**Designing a Minibinder Against a Bacterial Transcriptional Repressor**

The target is a transcriptional repressor from an Acidobacteriota bacterium.

Target sequence: MIVFSPQALQARLTDFRCRCAAAGLAATHQRFVIYRILLESKDHPSPEAVVARVREQIPSISHATVYKNIHTFVEMGLIREVNLLHQTSRLDANLDRHHHLVCEQCRKVVDFYDESLDRAQAAEPAPHGFAIRRYQVEAHGLCSECQSAGGES

Starting binder sequence: GPYEQFIADMQQVMRDFEIMVQDNEDDLAEMLQEIEEEAAENGEMTEEIVRQKKEEVIAAAQQRFVAGIEFAQQMMQIVTQEYQAALAQ

Structure prediction before any mutation:
Amino acid sequence: MIVFSPQALQARLTDFRCRCAAAGLAATHQRFVIYRILLESKDHPSPEAVVARVREQIPSISHATVYKNIHTFVEMGLIREVNLLHQTSRLDANLDRHHHLVCEQCRKVVDFYDESLDRAQAAEPAPHGFAIRRYQVEAHGLCSECQSAGGES
Amino acid sequence: GPYEQFIADMQQVMRDFEIMVQDNEDDLAEMLQEIEEEAAENGEMTEEIVRQKKEEVIAAAQQRFVAGIEFAQQMMQIVTQEYQAALAQ
């Protein structure tokens, strides 16, 4: 059982209320729990993993309700999907400019920050007539754990 | 002023609660419909199994409603504390 201090809970509720107001979104208990779990999940969980984590806090919540709220958060820009290039849907509540490392073996996704990659720009004019709004780098390789395990075949 | 902001914030808490109630009712209706559709497609589901599944879904919706009341109470407490802090200035 996890026990949160009253001050920590109040700060999270205040922040949640402000974010919902900015997004035009109703501040409800189920949304609060789902959003908090997404923020705390730094491992870029799949929607199925999010459901499991939410049900630890709200055992009565349905899969459909969690998926509906995840979809709403993506539509409103409160979280992002990380899946365009590698076919696995993942969820990322970190909206700060960052990039991803993807392990090709265990499919772990890790945030990394690199100012030089943040400044990447296409030459003008943009290819194929695009209005480019941002770049995000996805680097594929092996995490340290899989490198160690890879020596045991 | 502080009082007008307090009233607006309390009204928003109540609107959010009403939306939660409606969402909970919509989810319940969808779950009950899914049980009826499964029963129609599965001739092995007895009336007792259907009843038990419906009772479980209804009980879960009641638990979510209670948690929603508690959440709204927490939000009203925060709004009240913000008002009291504003008056102390």
């Amino acid at each position: 059982m996890i026990v949160f201090s009253p001050q920590a809970l109040q700060a999270r509720l205040t922040d949640f209320r402000c974010r919902c107001a900015a997004a035009g979104l109703a501040a409800t208990h189920q949304r609060f729990v789902i959003y908090r779990i997404l923020l705390e999940s730094k491992d870029h969980p799949s929607p199925e993993a999010v459901v499991a984590r939410v049900r630890e806090q709200i055992p009565s919540i349905s899969h459909a309700t969690v998926y509906k709220n995840i979809h709403t958060f993506v539509e409103m820009g409160l979280i992002r999907e990380v899946n365009l290039l590698h076919q696995t849907s993942r969820l990322d509540a970190n909206l700060d400019r960052h990039h991803h490392l993807v392990c090709e073996q265990c499919r772990k996704v890790v945030d990394f920050y690199d100012e030089s990659l943040d400044r990447a720009q296409a030459a003008e004019p943009a290819p194929h007539g695009f209005a480019i709004r941002r770049y995000q780098v996805e680097a594929h390789g092996l995490c340290s754990e899989c490198q160690s395990a890879g020596g045991e075949s | 002023g502080p009082y007008e902001q307090f009233i607006a914030d309390m009204q928003q808490v109540m609107r959010d609660f009403e939306i939660m109630v409606q969402d909970n009712e919509d989810d319940l209706a969808e779950m009950l419909q899914e049980i009826e559709e499964e029963a129609a497609e599965n001739g092995e589901m007895t009336e007792e199994i259907v009843r038990q599944k419906k009772e479980e879904v209804i009980a879960a919706a009641q638990q979510r409603f209670v948690a929603g009341i508690e959440f709204a109470q927490q939000m009203m407490q925060i709004v009240t504390q913000e008002y009291q802090a504003a008056l102390a200035q």

Every structure and every outcome described here is computed, obtained by comparing the interface scores a structure prediction model gives to each design; nothing has been measured.

The first round tries Met20→Asn/Phe71→Ser on the starting design, which serves as the first parent. The verdict is strongly reduced predicted binding, and the parent stays as it is. In the parent, Met20 on the binder's first helix rests against the target's Thr28, while Phe71 on the second helix fills a pocket formed by the target's Leu13, Phe16, Thr28, His29 and Phe32. The model cannot place the variant reliably, so there are no new contacts to read. A likely reason is that serine is too small and polar to replace an aromatic ring in that pocket, though the two edits were not separated.

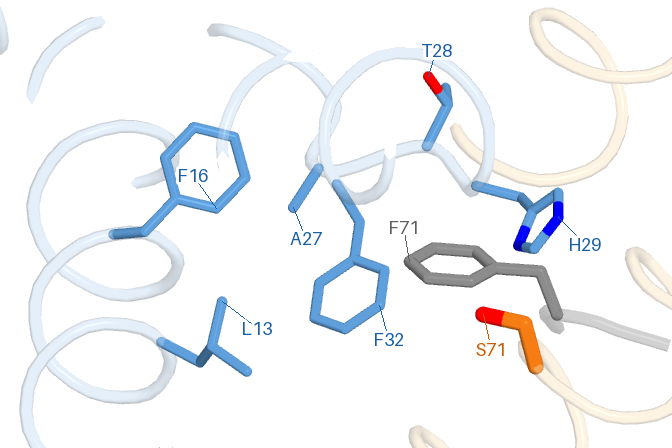
Close-up of Phe71→Ser, with the old side chain in gray, the new one in orange and the target's Leu13, Phe16, Ala27, Thr28, His29 and Phe32 in blue. In every panel, a dashed line is a polar contact in that particular model; a bond that most other predictions lack is treated as absent in the text.

The next round combines Met20→Leu/Val79→Ala/Glu82→Trp. Scored against the parent, the variant is predicted to bind worse, and none of the three edits is kept. Val79 and Glu82 both sit on the second helix and both meet the target's Arg17, the valine by packing and the glutamate through a salt bridge. No dependable pose comes back for the variant. Tryptophan carries no charge, so losing the salt bridge probably contributes, but the round cannot say how much each edit matters.

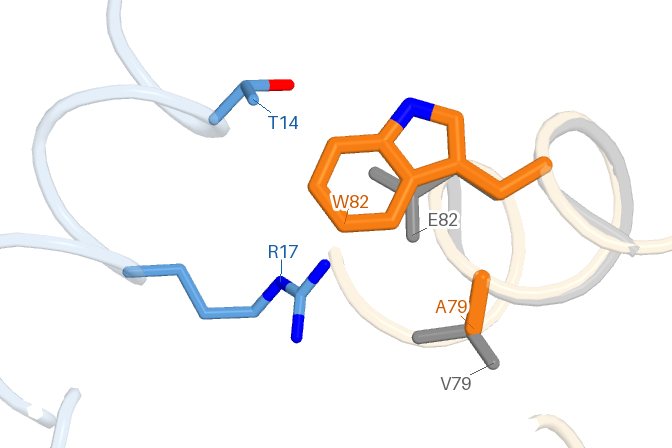
Close-up of Glu82→Trp and Val79→Ala, laid onto the earlier design's pose, with the target's Thr14 and Arg17.

Asp16→Trp/Ala67→His is evaluated next, and the call is clearly unfavorable, with much weaker binding predicted. The parent is unchanged. Asp16, on the first helix, packs against the target's Ala26 and Ala27, and its side chain hydrogen-bonds to the backbone of Ala27. Ala67, on the second helix, only grazes the target's His29. The variant's position on the target is too uncertain to interpret. Tryptophan is far larger than aspartate and has no negative charge, so it may well fit badly beside two small alanines; histidine's share is unknown.

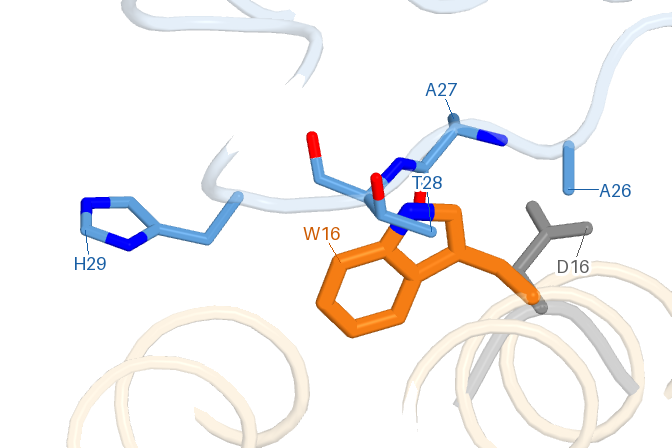
Close-up of Asp16→Trp, laid onto the earlier design's pose, with the target's Ala26, Ala27, Thr28 and His29.

Ala67→Ser/Val79→Phe follows. The variant's predicted affinity for the target falls sharply, and the parent carries on. Val79 packs against the target's Arg17, between binder residues that also reach that arginine, while Ala67 makes only slight contact with His29. Once more the model offers no pose firm enough to show what replaces these contacts. Phenylalanine is much bulkier than valine and may crowd this spot, but that remains a guess, since the serine was introduced alongside it.

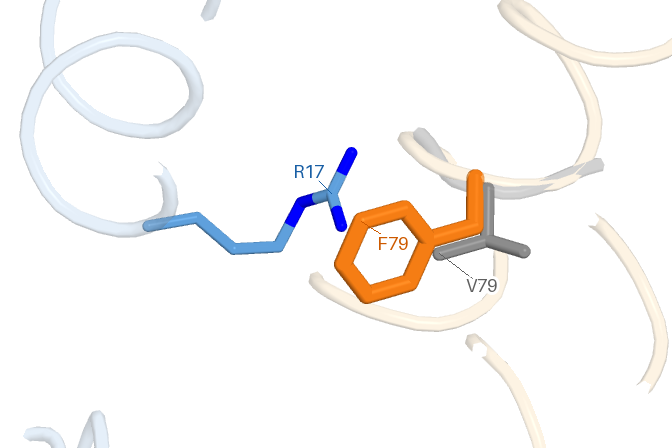
Close-up of Val79→Phe, laid onto the earlier design's pose, with the target's Arg17.

The edits in the fifth round are Phe71→Gln/Gln81→Ile. The verdict is a large predicted loss of binding, so neither is retained. Phe71 is the aromatic residue in the pocket lined by Leu13, Phe16, Thr28, His29 and Phe32 of the target. Gln81, farther along the same helix, hydrogen-bonds to the target's Gln10. No trustworthy complex is predicted for the variant. Both swaps plausibly mismatch polarity: glutamine puts a polar group among greasy neighbors, and isoleucine's side chain cannot make the hydrogen bond.

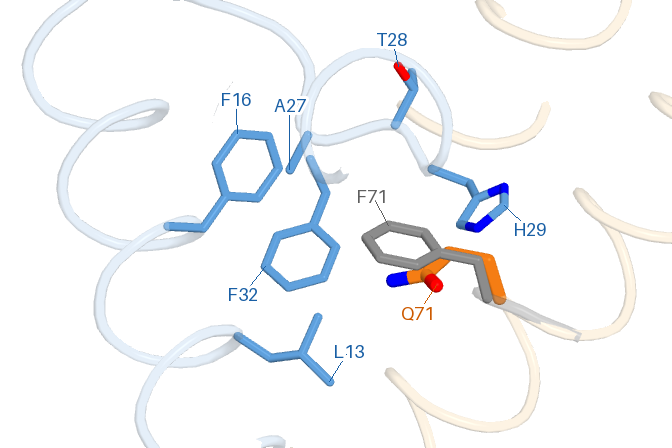
Close-up of Phe71→Gln, laid onto the earlier design's pose, with the target's Leu13, Phe16, Ala27, Thr28, His29 and Phe32.

The sixth round pairs Met20→Asp/Ile78→Val. Scored against the parent, the variant is judged far better in predicted binding, and both edits carry forward into a new parent. Asp20 now packs on the target's Thr28 and His29, and its side chain hydrogen-bonds to the backbone of His29 and Gln30. Val78, on the second helix, touches Leu13 and Thr14 where isoleucine had touched Gln10 and Leu13. Nearby, the binder's Asp23 gains a hydrogen bond to Gln30. The added polar contacts around Asp20 may explain the gain, though the valine's part cannot be separated.

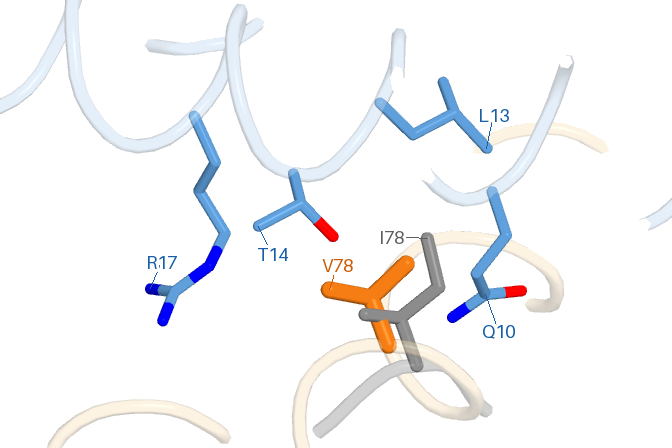
Close-up of Ile78→Val, with the target's Gln10, Leu13, Thr14 and Arg17.

Asp23→Glu/Glu30→Gln/Phe71→Leu is evaluated on this new parent, and the call is unfavorable: weaker binding is predicted, and the parent stands. Glu23 keeps the hydrogen bond to the target's Gln30, and Gln30 of the binder, like the glutamate before it, merely brushes the target's Ser62 and Ala64. The visible change is at position 71, where leucine holds on to His29 and Phe32 but loses Leu13, Phe16 and Thr28. Leucine is smaller than phenylalanine and not aromatic, so it probably fills the pocket less completely.

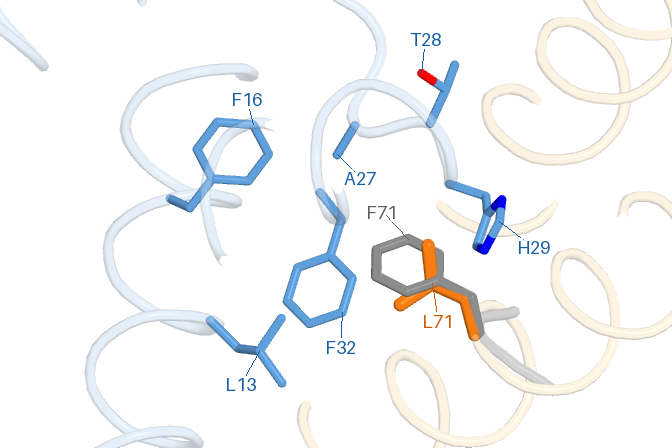
Close-up of Phe71→Leu, with the target's Leu13, Phe16, Ala27, Thr28, His29 and Phe32.

The eighth round tests Gly68→Ile/Val78→Ile. The variant's predicted affinity is essentially maintained, and with no gain to justify a change, the parent is kept. Position 68, on the second helix, has only marginal contact with the target's His29 whether it is glycine or isoleucine. At position 78, isoleucine returns to Gln10 and Leu13 and gives up Thr14. Valine and isoleucine are both greasy and close in size, which would fit their near equivalence here, although a small effect at one position could be masking one at the other.

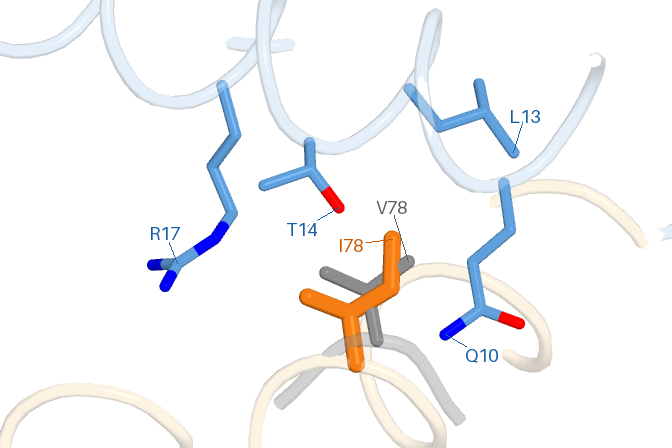
Close-up of Val78→Ile, with the target's Gln10, Leu13, Thr14 and Arg17.

Next comes Asp9→Gln/Phe71→Glu. The verdict is strongly reduced predicted binding, and both edits are dropped. Asp9, near the start of the first helix, forms a salt bridge with the target's Arg17; Phe71 occupies its usual pocket. The variant has no reliable predicted pose. The charges offer a reasonable explanation for both positions: glutamine is neutral and cannot pair with the arginine as aspartate does, while glutamate brings a charge into a largely hydrophobic pocket.

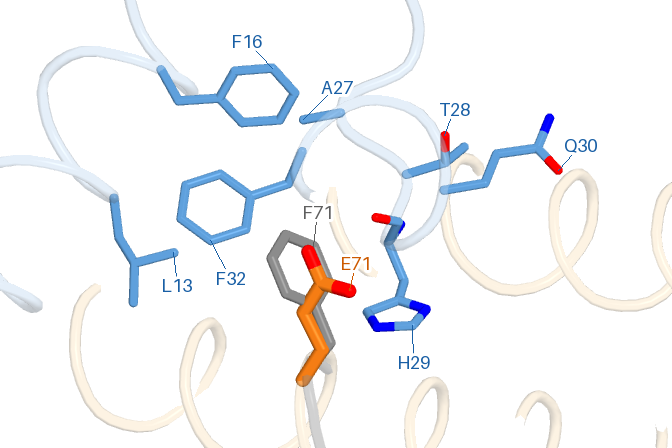
Close-up of Phe71→Glu, laid onto the earlier design's pose, with the target's Leu13, Phe16, Ala27, Thr28, His29, Gln30 and Phe32.

The tenth round makes three methionines at once: Asp27→Met/Phe71→Met/Gln81→Met. Scored against the parent, the variant is predicted to bind far worse, and the parent remains. Asp27, on the first helix, had hydrogen bonds to the target's Ser62 and Thr65; Met27 instead packs on Ile58, Ser60 and Ile61. Met81 loses the hydrogen bond to Gln10. Met71, by contrast, touches every target residue that phenylalanine did. The lost polar contacts are the likeliest cause, since methionine's side chain cannot replace them.

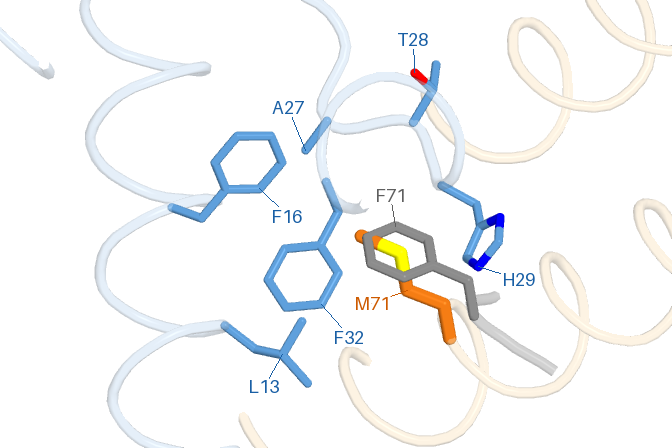
Close-up of Phe71→Met, with the target's Leu13, Phe16, Ala27, Thr28, His29 and Phe32.

Asp20→Met/Val57→Phe/Arg64→Glu is evaluated next, and the call is favorable: better binding is predicted, and all three edits enter the new parent. Met20, the residue found in the starting design, packs on the target's Thr28 and Gln30, and its own backbone hydrogen-bonds to Gln30. On the second helix, Phe57 packs on Pro59 and Ser60, where valine had scarcely reached Ser60. Glu64 trades arginine's hydrogen bond to Gln30 for one to His29 and still packs on Ile58. Phenylalanine's larger surface may help, but the three effects are not separated, and Asp23 loses its contacts with Gln30.

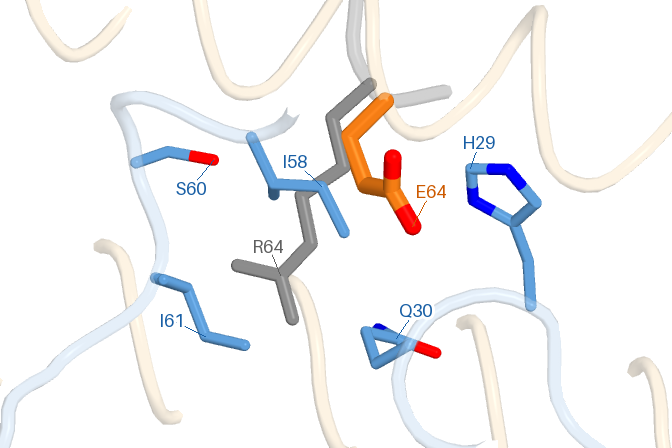
Close-up of Arg64→Glu, with the target's His29, Gln30, Ile58, Ser60 and Ile61.

The twelfth round applies Asp27→Asn/Ala60→Gly/Glu64→Thr. The variant's predicted affinity drops steeply, and the parent is unchanged. Asn27 keeps its hydrogen bonds to the target's Ser62 and Thr65 and adds others to the backbone of Ser60 and Ser62, so its contacts do not account for the loss. Gly60 gives up most of alanine's packing on Pro59 and Ser60, and Thr64 touches Gln30 instead of His29 and Ile58. Removing side-chain bulk and charge at these two positions may be what hurts.

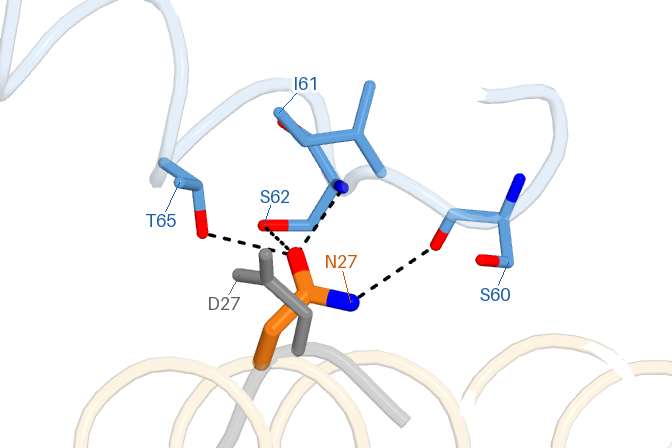
Close-up of Asp27→Asn, with the target's Ser60, Ile61, Ser62 and Thr65.

Met20→Lys/Asp27→Asn/Phe57→Leu is the next combination. The verdict is reduced predicted binding, and nothing is carried forward. Lys20 still packs on the target's Thr28 but loses both its contacts with Gln30. Asn27 again keeps a full set of hydrogen bonds, now including one to Gln30. Leu57 reaches Ser60 but no longer Pro59, and the neighboring Ala60 loses Ser60. Leucine, smaller than phenylalanine and without its flat ring, probably covers this loop less well.

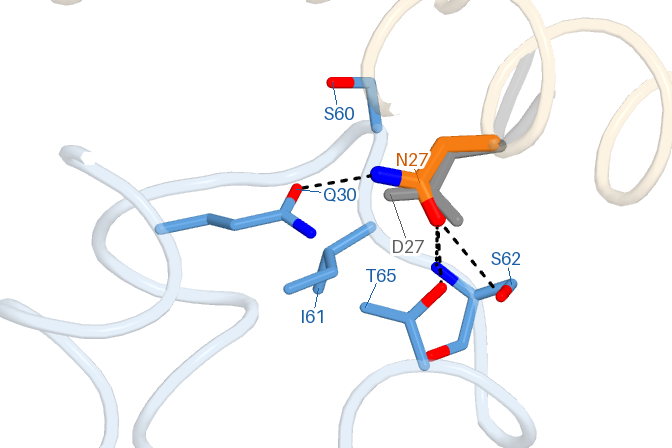
Close-up of Asp27→Asn, with the target's Gln30, Ser60, Ile61, Ser62 and Thr65.

The fourteenth round tries Met20→Ile/Phe71→Asn. Scored against the parent, the variant is judged much worse in predicted binding, and the parent stays. Met20 had contacts with the target's Thr28 and Gln30, and Phe71 had its five-residue pocket. The model does not settle on a believable pose, so what isoleucine does at position 20 cannot be seen. Asparagine, small and polar, is an unlikely match for the hydrophobic pocket around Leu13, Phe16 and Phe32.

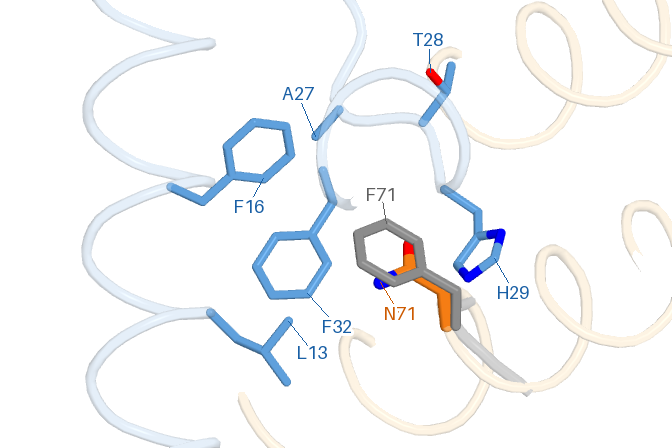
Close-up of Phe71→Asn, laid onto the earlier design's pose, with the target's Leu13, Phe16, Ala27, Thr28, His29 and Phe32.

Asp27→Tyr/Gln81→Lys is evaluated next, and the call is unfavorable by a wide margin in predicted binding, leaving the parent in place. Lys81 keeps both the packing and the hydrogen bond to the target's Gln10, so the visible differences lie elsewhere. Tyr27 packs on Ser60, Ile61 and Ser62 and hydrogen-bonds to the backbone of Ser60, but the bonds to Ser62 and Thr65 are gone. Tyrosine is much larger than aspartate and uncharged, which may push this part of the interface out of its preferred arrangement.

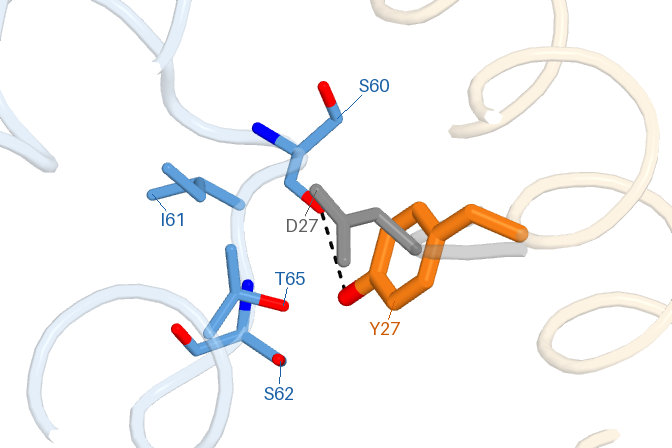
Close-up of Asp27→Tyr, with the target's Ser60, Ile61, Ser62 and Thr65.

The sixteenth round combines Glu64→Met/Phe71→Trp/Val78→Thr. The variant's predicted affinity decreases greatly, and none of the edits is adopted. Trp71 keeps all of phenylalanine's contacts and adds the target's Ala27, including a hydrogen bond to its backbone, so the pocket contacts do not explain the result. Met64 loses the hydrogen bond to His29, and Thr78 loses Leu13. Replacing a charged residue with a greasy one, and a greasy one with a more polar one, may account for part of the drop.

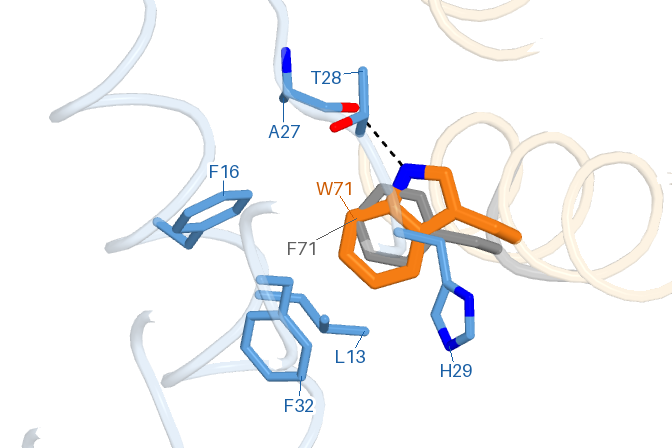
Close-up of Phe71→Trp, with the target's Leu13, Phe16, Ala27, Thr28, His29 and Phe32.

The best design overall is therefore the parent from the eleventh round, predicted to bind far better than the starting design. It differs from that design at three positions: Phe57, Glu64 and Val78.

Final binder sequence: GPYEQFIADMQQVMRDFEIMVQDNEDDLAEMLQEIEEEAAENGEMTEEIVRQKKEEFIAAAQQEFVAGIEFAQQMMQVVTQEYQAALAQ

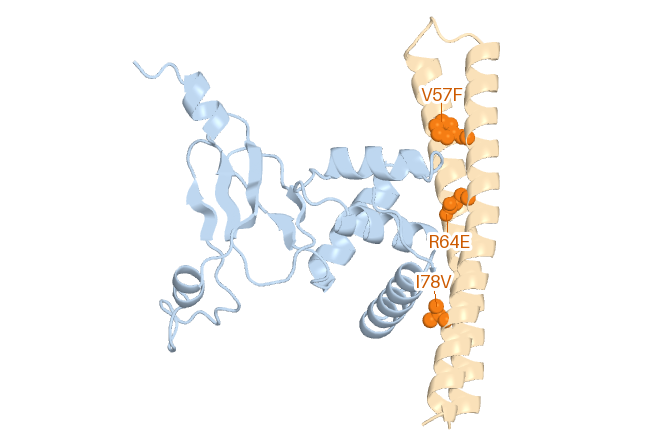
The whole final complex, with the target in pale blue, the binder in pale orange and the side chains that differ from the start shown as orange spheres.

Taken together, the predictions favor a binder that treats this target as a greasy pocket flanked by polar and charged contacts. The pocket, lined by Leu13, Phe16, Thr28, His29 and Phe32, is best served by phenylalanine at position 71. Seven replacements there, whether small, polar, charged, aliphatic or a larger aromatic, all came in variants predicted to be worse, though always alongside other edits. Beside it, position 78 suits valine or isoleucine about equally.

The target's Arg17 calls for negative charge, supplied by Asp9 and Glu82, with Val79 packed alongside. Asp27 is best left alone: methionine, tyrosine and asparagine all appeared in weaker variants, even though asparagine kept its hydrogen bonds. Asp16 and Gln81 also seem worth keeping, on thinner evidence. Around Pro59 and Ser60, the predictions favor phenylalanine at 57 and alanine at 60, and near His29 and Ile58 they favor glutamate at 64, but none of these was tested alone.

Position 20 is the least settled. Aspartate and methionine each arrived in an improved variant, while asparagine, leucine, lysine and isoleucine came in weaker ones. What to avoid is clearer: polar or undersized side chains in the pocket, loss of the acids facing Arg17, and the assumption that more contacts mean stronger binding, since Trp71 and Asn27 gained contacts in variants that were predicted to bind less well.